Tuning an antibody against a DUF1905 domain-containing protein

The starting design is an antibody Fv that sits across several strands and neighbouring loops of a DUF1905 domain-containing protein from Actinomycetes.

Target sequence: MPFHATLVRRPGPGGWVFAPVPGSHAPEVAGPFGRVPVTATVDGHTWATSVWRDREAGWLLPVPARVRRGKDDGDTVIAEVAVDPGRL

Starting design: VH: QVQLVQSGAEVKKPGASVKVSCKASGYTFTSYFIHWVRQAPGQGLEWMGRINAKYGTTKYAPRLQDRVTMTRDTSTSTVYMELSSLRSEDTAVYYCARQNPVTATVFDVWGQGTTVTVSS VL: DVVMTQSPLSLPVTLGQPASISCKSSQSLSVGGYNLFLNWFQQRPGQSPRRLIYKTSERDSGVPDRFSGSGSGTDFTLKISRVEAEDVGVYYCMQLLQSPYTFGQGTRLEIK

Computed backbone of the complex, before any changes:
């Protein structure tokens, strides 16, 4: 099921942009290093990636610039994540 | 209780600047964005921009980006909006409103508004 | 910028009767077949705006079920099934598909 997420740019090298994943849409268990491979869809664009469990921020979906097409920190996207059992 | 409390009314002359504050309480300040929206007398609402309370990163409406500056002070849980080179058409009520990035709930809580009057 | 156009701009309504407000966007707010980038706000006289509806059709906490939202693409509607005296005010739609976020001009609802 899709969910709304506000994109957040985290400072640091590279300056990655993440979509927070609500617990109800997140993996039930964390993989090694707090990472779970997923097929993600953001604003109709689908790609293979992973979600990451951050101690403070919860589950995070990195959203590459080519996917977010000009959306950035504070913009709202529609997202879906599905655990990819073939890459566990 | 969750609140956004704004500074009091301002009267300014054309060409001056105004700085309005918005103090948050009842929630974790750095977990939210704060937006500014203004409303001229008898008119509708205009989005001015937003600030990430944690990182201080901003985005401004293109019509205002050369005159507006938003800052925050995490030690006082306060956001500031400064509008420079004031004109009579900047007369409005200025509101702050918050956004939860996790639930993507936009403008769930609003400040009480600050009236800024620009007159000669 | 996405232009949001509301109609009517003035809406006198008899107590207990339904009311309907239209909001049209200058470009589609549909993404991936979903229409989730439209909110509705109510502003009572002398007060700050209050969110009523988000994600096109979801009522905010504490909003009576006589309020409902619907729509897709460029056409969205807010309905009040039975208008009450407390519903007097101005109603705004807002798109959050892209910055700058933009509002409709507002619809002033008054009791006849």
């Amino acid at each position: 099921m899709p969910f709304h997420a506000t994109l957040v740019r985290r400072p640091g090298p590279g300056g990655w942009v993440f979509a927070p994943v609500p617990g109800s849409h997140a993996p039930e268990v964390a993989g090694p290093f707090g990472r779970v491979p997923v097929t993600a869809t953001v604003d109709g664009h689908t790609w293979a990636t992973s979600v990451w469990r951050d101690r403070e921020a919860g589950w995070l979906l990195p959203v590459p610039a080519r996917v977010r097409r000009g959306k950035d920190d504070g913009d709202t996207v529609i997202a879906e994540v599905a655990v990819d059992p073939g890459r566990l | 209780q969750v609140q956004l409390v704004q500074s009091g009314a301002e009267v300014k002359k054309p060409g001056a600047s105004v700085k309005v504050s918005c103090k948050a309480s009842g929630y974790t300040f750095t977990s939210y964005f704060i937006h500014w929206v203004r409303q001229a007398p008898g008119q509708g609402l205009e989005w001015m921009g937003r600030i990430n309370a944690k990182y201080g990163t901003t985005k401004y409406a293109p019509r205002l980006q050369d005159r507006v500056t938003m800052t925050r002070d995490t030690s006082t849980s306060t956001v500031y909006m400064e509008l420079s080179s004031l004109r009579s058409e900047d007369t409005a009520v200025y509101y702050c409103a918050r956004q939860n990035p996790v639930t993507a709930t936009v403008f769930d809580v609003w400040g009480q508004g600050t009236t800024v009057t620009v007159s000669s | 910028d996405v232009v949001m156009t509301q109609s009517p701009l003035s809406l006198p309504v008899t107590l207990g009767q339904p009311a309907s407000i239209s909001c049209k966007s200058s470009q589609s707010l549909s993404v991936g077949g979903y229409n989730l980038f439209l909110n509705w706000f109510q502003q009572r006289p002398g007060q700050s705006p209050r969110r009523l509806i988000y994600k096109t059709s979801e009522r905010d906490s504490g909003v009576p079920d006589r309020f409902s939202g619907s729509g897709s693409g460029t056409d969205f509607t807010l309905k009040i099934s039975r208008v009450e005296a407390e519903d007097v005010g101005v109603y705004y739609c807002m798109q959050l598909l892209q910055s700058p976020y933009t509002f409709g001009q507002g619809t002033r609802l008054e009791i006849k």

All structures here are predicted, and every verdict on binding is computed from them rather than measured. Binder residues carry H: for the heavy chain or L: for the light chain, target residues have no prefix, and numbering is sequential along each chain.

CDR-H3 lies along the target strand from His4 to Thr6, where H:Pro101 makes a backbone-to-backbone hydrogen bond with Thr6. H:Phe33 and H:Arg50 meet the stretch from Asp73 to Asp75, while CDR-L1 covers Pro2, His4 and Thr76 to Ile78. Each candidate is built on and compared with the template, the best design so far.

What happens with L:p.Tyr34Pro, in CDR-L1? The change is predicted to be deleterious. The tyrosine rests against Pro2, whereas the proline candidate cannot be placed on the target with confidence. Losing the aromatic ring or constraining the loop backbone could be responsible.

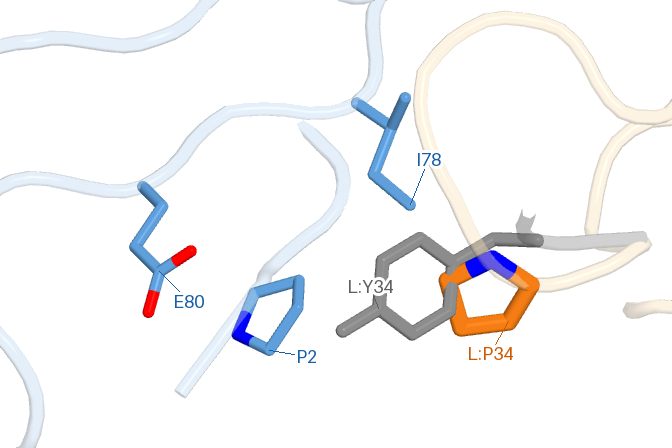
L:p.Tyr34Pro near Pro2, Ile78 and Glu80, with the old side chain in gray, the new one in orange and target residues in blue. The close-ups each come from a single predicted structure, whose polar contacts are dashed; the description keeps to bonds found in a majority of the models.

How does H:p.Ala104Tyr fare in CDR-H3? It underperforms badly in silico. The alanine's methyl group fits against His4 and Ala5, and with tyrosine no reliable binding arrangement emerges. There is probably too little room for a large ring so close to the strand.

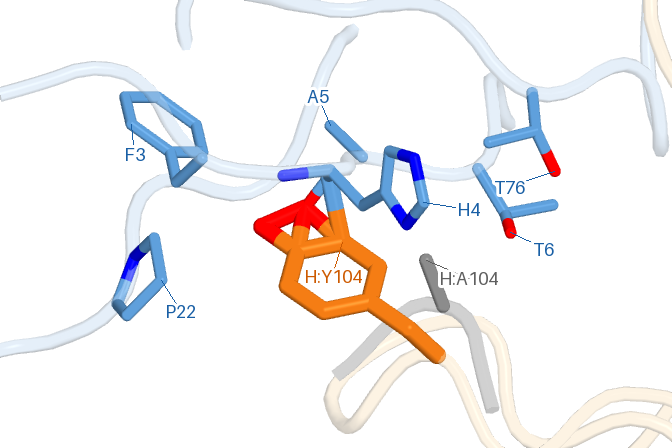
H:p.Ala104Tyr beside His4, Ala5, Thr6 and Thr76.

What does L:p.Lys55Asn do in CDR-L2? Predicted binding is weaker. The long lysine side chain leans on His4, which a shorter asparagine may fail to reach, although the new complex is too uncertain to confirm this.

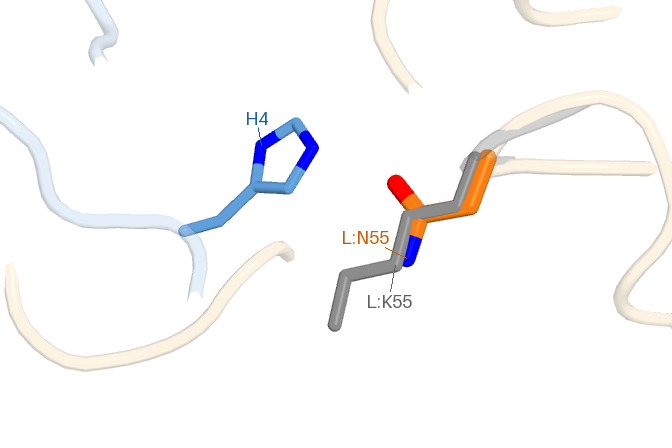
L:p.Lys55Asn next to His4.

What comes of pairing H:p.Val102Thr + L:p.Tyr34Trp? Together they are predicted to be neutral, and the template stays. In CDR-H3, the valine only grazes Pro20, and threonine finds no lasting partner. The tryptophan keeps the tyrosine's contact with Pro2 and extends to Met1 and Ile78. Another aromatic ring thus seems acceptable, though the two changes could be offsetting each other.

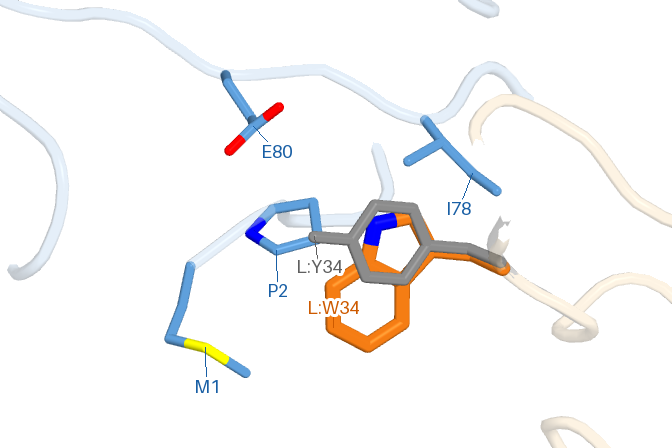
L:p.Tyr34Trp with Met1, Pro2, Ile78 and Glu80.

Does L:p.Val31Ser, in CDR-L1, make a difference? It is predicted to be harmless but no real gain, so it is not kept. Valine packs against Asp43, while the serine hydrogen-bonds to it, apparently an even trade.

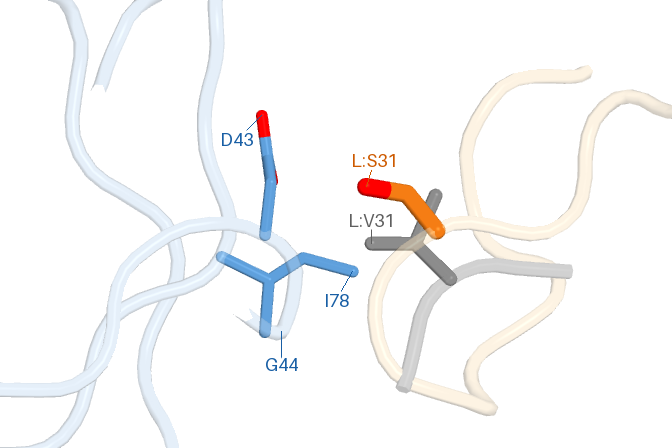
L:p.Val31Ser near Asp43, Gly44 and Ile78.

What about L:p.Tyr101Trp, in CDR-L3? This candidate outperforms the template in silico and replaces it. The tyrosine's hydrogen bond to the Gly74 backbone gives way to tryptophan packing against Thr76, and L:Leu96 gains a backbone hydrogen bond to Thr76. The broader ring may help seat the loop on that strand.

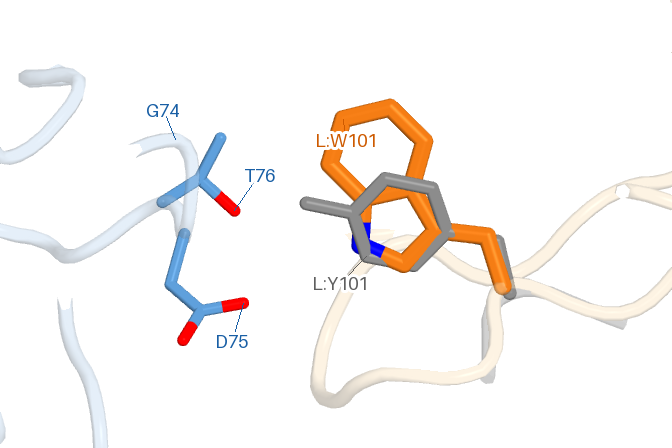
L:p.Tyr101Trp beside Gly74, Asp75 and Thr76.

How does the design respond to H:p.Tyr55Asn, in CDR-H2? The candidate is inferior by the score. Tyrosine lies against Arg10 and Pro11; asparagine instead hydrogen-bonds to the Arg9 backbone, and H:Asn52 gains packing on Asp73. Arginine and proline both pack well against flat rings, and the new contacts seem a poor substitute.

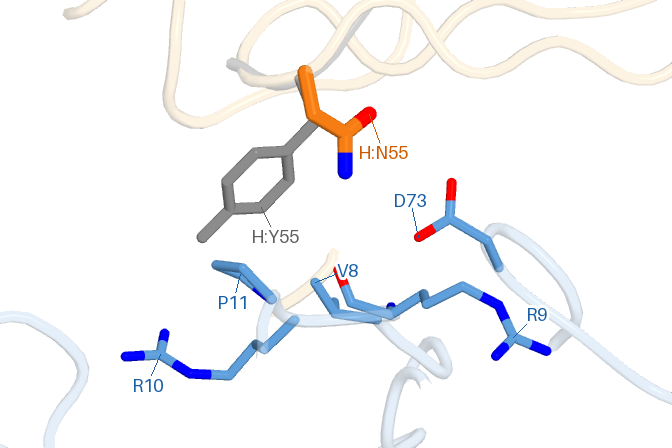
H:p.Tyr55Asn with Val8, Arg9, Arg10 and Pro11.

Where does H:p.Gln99Leu + L:p.Leu36Asp lead? Predicted binding is stronger, and both changes enter the template. In CDR-H3, glutamine's hydrogen bonds to Thr6 and the Gly74 backbone are replaced by leucine packing on Thr6. In CDR-L1, aspartate still lies against His4 and Ile78, but its side chain now hydrogen-bonds to His4 in place of a backbone bond.

H:Val102 also settles against Pro20, while L:Leu96 and L:Trp101 lose their hold on Thr76. A carboxylate suits histidine, and leucine suits threonine's methyl group, but neither change can be credited alone.

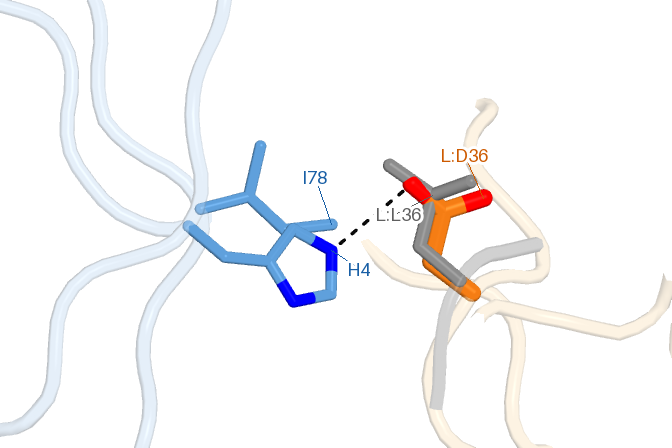
L:p.Leu36Asp next to His4 and Ile78.

What is the effect of H:p.Tyr55Glu? It is predicted to be strongly deleterious. In this template the tyrosine covers Val8, Arg10 and Pro11, whereas glutamate merely brushes Arg9 and Pro11. H:Asn52 gains a hydrogen bond to Asp73, but H:Lys54 loses its salt bridge to Glu56 and ends up near the likewise positive Arg10. As with asparagine, the missing ring is a likely cause.

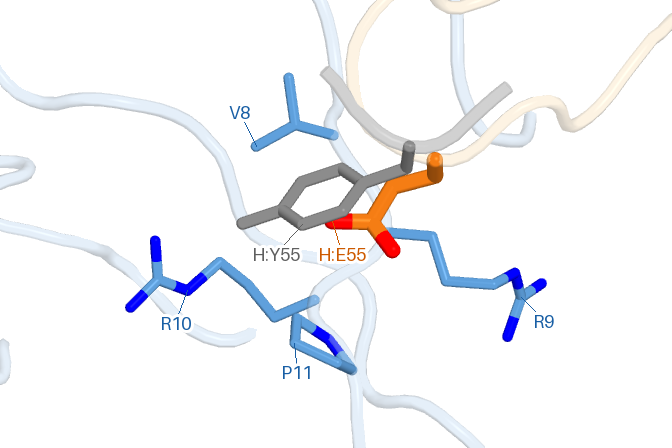
H:p.Tyr55Glu near Val8, Arg9, Arg10 and Pro11.

How does L:p.Tyr34Leu compare? It is far inferior by the score. Leucine touches Pro2 and Ile78 just as the template's tyrosine does, so the contacts do not explain the drop. Taken with the proline and tryptophan candidates, it suggests a preference for an aromatic side chain over one that is simply hydrophobic.

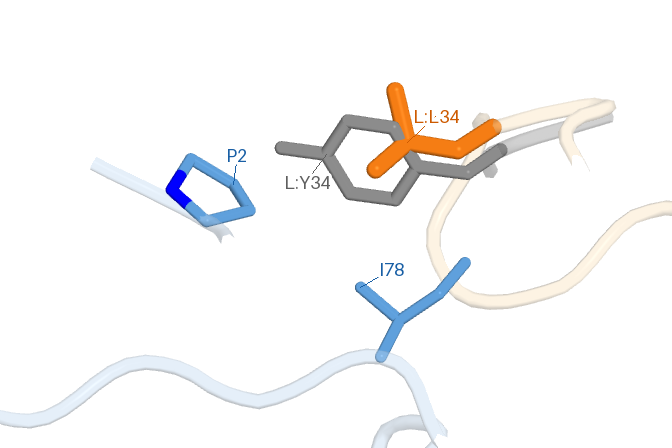
L:p.Tyr34Leu beside Pro2 and Ile78.

What follows from L:p.Gly32Arg, also in CDR-L1? Predicted binding is much weaker. The glycine just skims Gly44, and the arginine candidate has no dependable placement. The loop may need glycine's small size or its unusual backbone freedom.

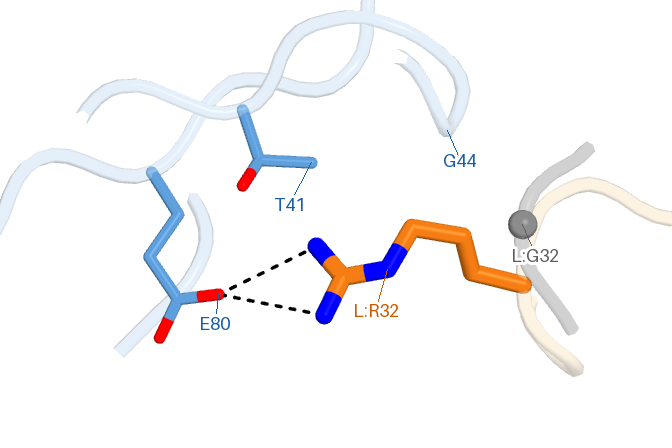
L:p.Gly32Arg with Thr41, Gly44 and Glu80.

What happens when CDR-H3 takes H:p.Pro101Val? The change is predicted to be beneficial and is carried forward. Valine preserves the backbone pairing with Thr6 and the contact with Val8, though it gives up proline's packing on Thr6. Its neighbour H:Asn100 gains a backbone hydrogen bond to Thr6. Removing the proline ring plausibly lets the loop align better with the strand.

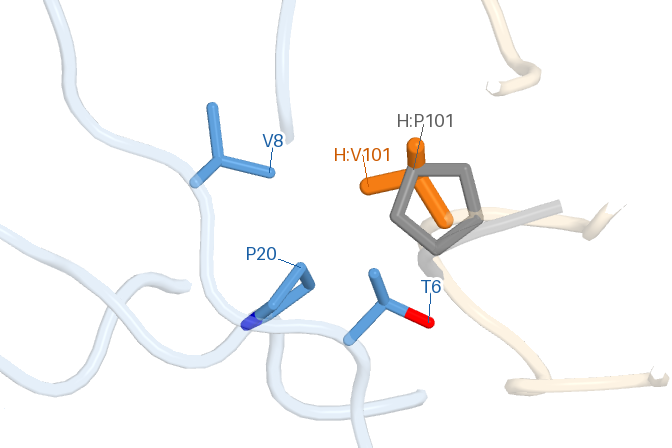
H:p.Pro101Val near Thr6, Val8 and Pro20.

How does the same loop fare with H:p.Val101Arg + H:p.Val102Pro? The pair underperforms by a wide margin in silico. Arginine hardly reaches Thr6, losing the backbone pairing and the Val8 contact. Proline presses on His4 and Thr76, where valine had only glancing contacts with His4, Ala5, Pro20 and Pro22.

H:Leu99 and H:Asn100 let go of Thr6, and H:Ala104 of His4, although H:Asn52 gains a hydrogen bond to Asp73. The loop appears to slip out of register, and either change could be the cause.

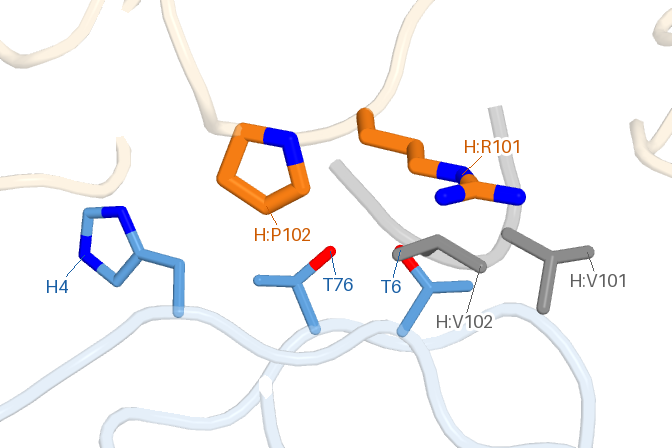
H:p.Val101Arg + H:p.Val102Pro near His4, Thr6 and Thr76, with the old binder laid onto the new pose.

What does L:p.Val31Ala + L:p.Gly32Asp bring? The combination is predicted to be very harmful. The template touches Asp43 and, faintly, Gly44 here, but the candidate cannot be positioned reliably. Loss of the glycine would fit the earlier arginine result, and Asp43 might also repel the aspartate, yet a role for the alanine cannot be excluded.

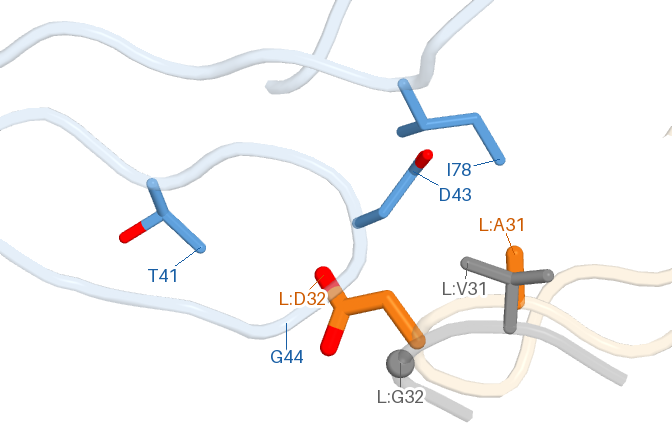
L:p.Val31Ala + L:p.Gly32Asp with Thr41, Asp43, Gly44 and Ile78.

Does H:p.Asn100Ser, in CDR-H3, matter? It makes predicted binding far weaker. The asparagine's backbone hydrogen bond to Thr6 disappears, and serine makes no consistent contact. H:Val101 loses its backbone pairing with Thr6 and shifts onto Thr76, while H:Leu99 leaves Thr6 and H:Ala104 leaves His4. H:Asn52 again bonds to Asp73. Since the asparagine's bond involves backbone, its side chain may serve mainly to hold the loop in shape.

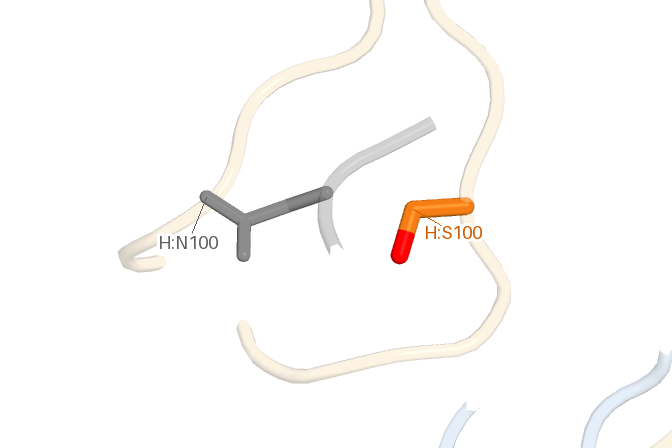
H:p.Asn100Ser, with the old binder laid onto the new pose and no target residue close enough to draw.

What is the result of L:p.Leu96Ser, in CDR-L3? The candidate is superior by the score and becomes the template. Leucine scarcely meets Thr76, whereas serine forms a backbone hydrogen bond with it. H:Leu99, H:Ala104 and L:Trp101 all gain packing on Thr76, suggesting that the smaller residue lets both chains close around it.

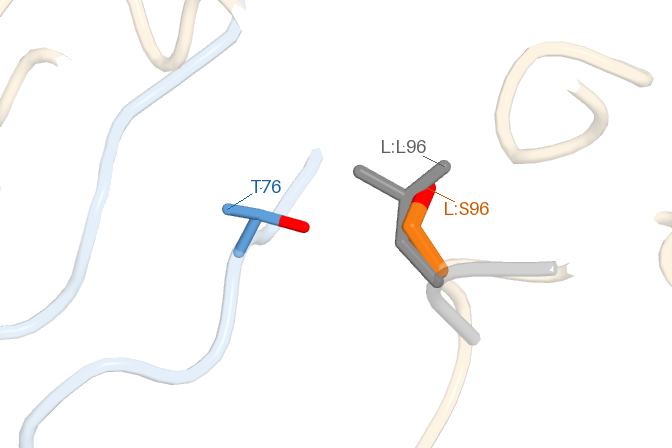
L:p.Leu96Ser next to Thr76.

The best design overall carries H:p.Gln99Leu + H:p.Pro101Val + L:p.Leu36Asp + L:p.Leu96Ser + L:p.Tyr101Trp. It far outperforms the starting design in silico, and its interface is predicted with confidence.

Final design: VH: QVQLVQSGAEVKKPGASVKVSCKASGYTFTSYFIHWVRQAPGQGLEWMGRINAKYGTTKYAPRLQDRVTMTRDTSTSTVYMELSSLRSEDTAVYYCARLNVVTATVFDVWGQGTTVTVSS VL: DVVMTQSPLSLPVTLGQPASISCKSSQSLSVGGYNDFLNWFQQRPGQSPRRLIYKTSERDSGVPDRFSGSGSGTDFTLKISRVEAEDVGVYYCMQSLQSPWTFGQGTRLEIK

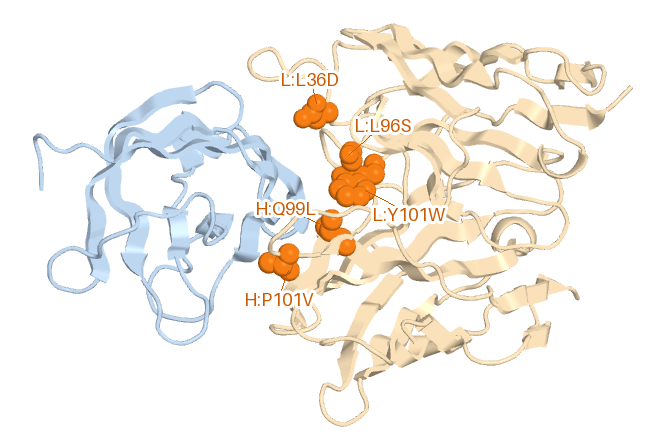
The whole final complex, with the target in pale blue, the binder in pale orange and side chains that differ from the start as orange spheres.

Against this target, the predictions favor a CDR-H3 whose backbone pairs with Thr6, with asparagine at H:100, valine at H:101 and a small alanine at H:104. They also favor enclosing Thr76 with a broad ring at L:101, a small serine at L:96 and leucine at H:99. That leucine is supported only jointly with aspartate at L:36, which meets His4 alongside the long L:Lys55.

Aromatic rings are preferred at H:55, over Val8, Arg10 and Pro11, and at L:34, over Pro2 and Ile78, while L:31 accepts valine or serine. Packing by H:Phe33 and L:Phe37 and polar contacts from H:Arg50, H:Thr57 and L:Ser99 to Asp73 or Asp75 appear in both the starting and final models, though no candidate tests them. The predictions argue against adding bulk at H:104, replacing L:Gly32, shortening L:Lys55, removing the rings at H:55 or L:34, or pulling CDR-H3 away from Thr6.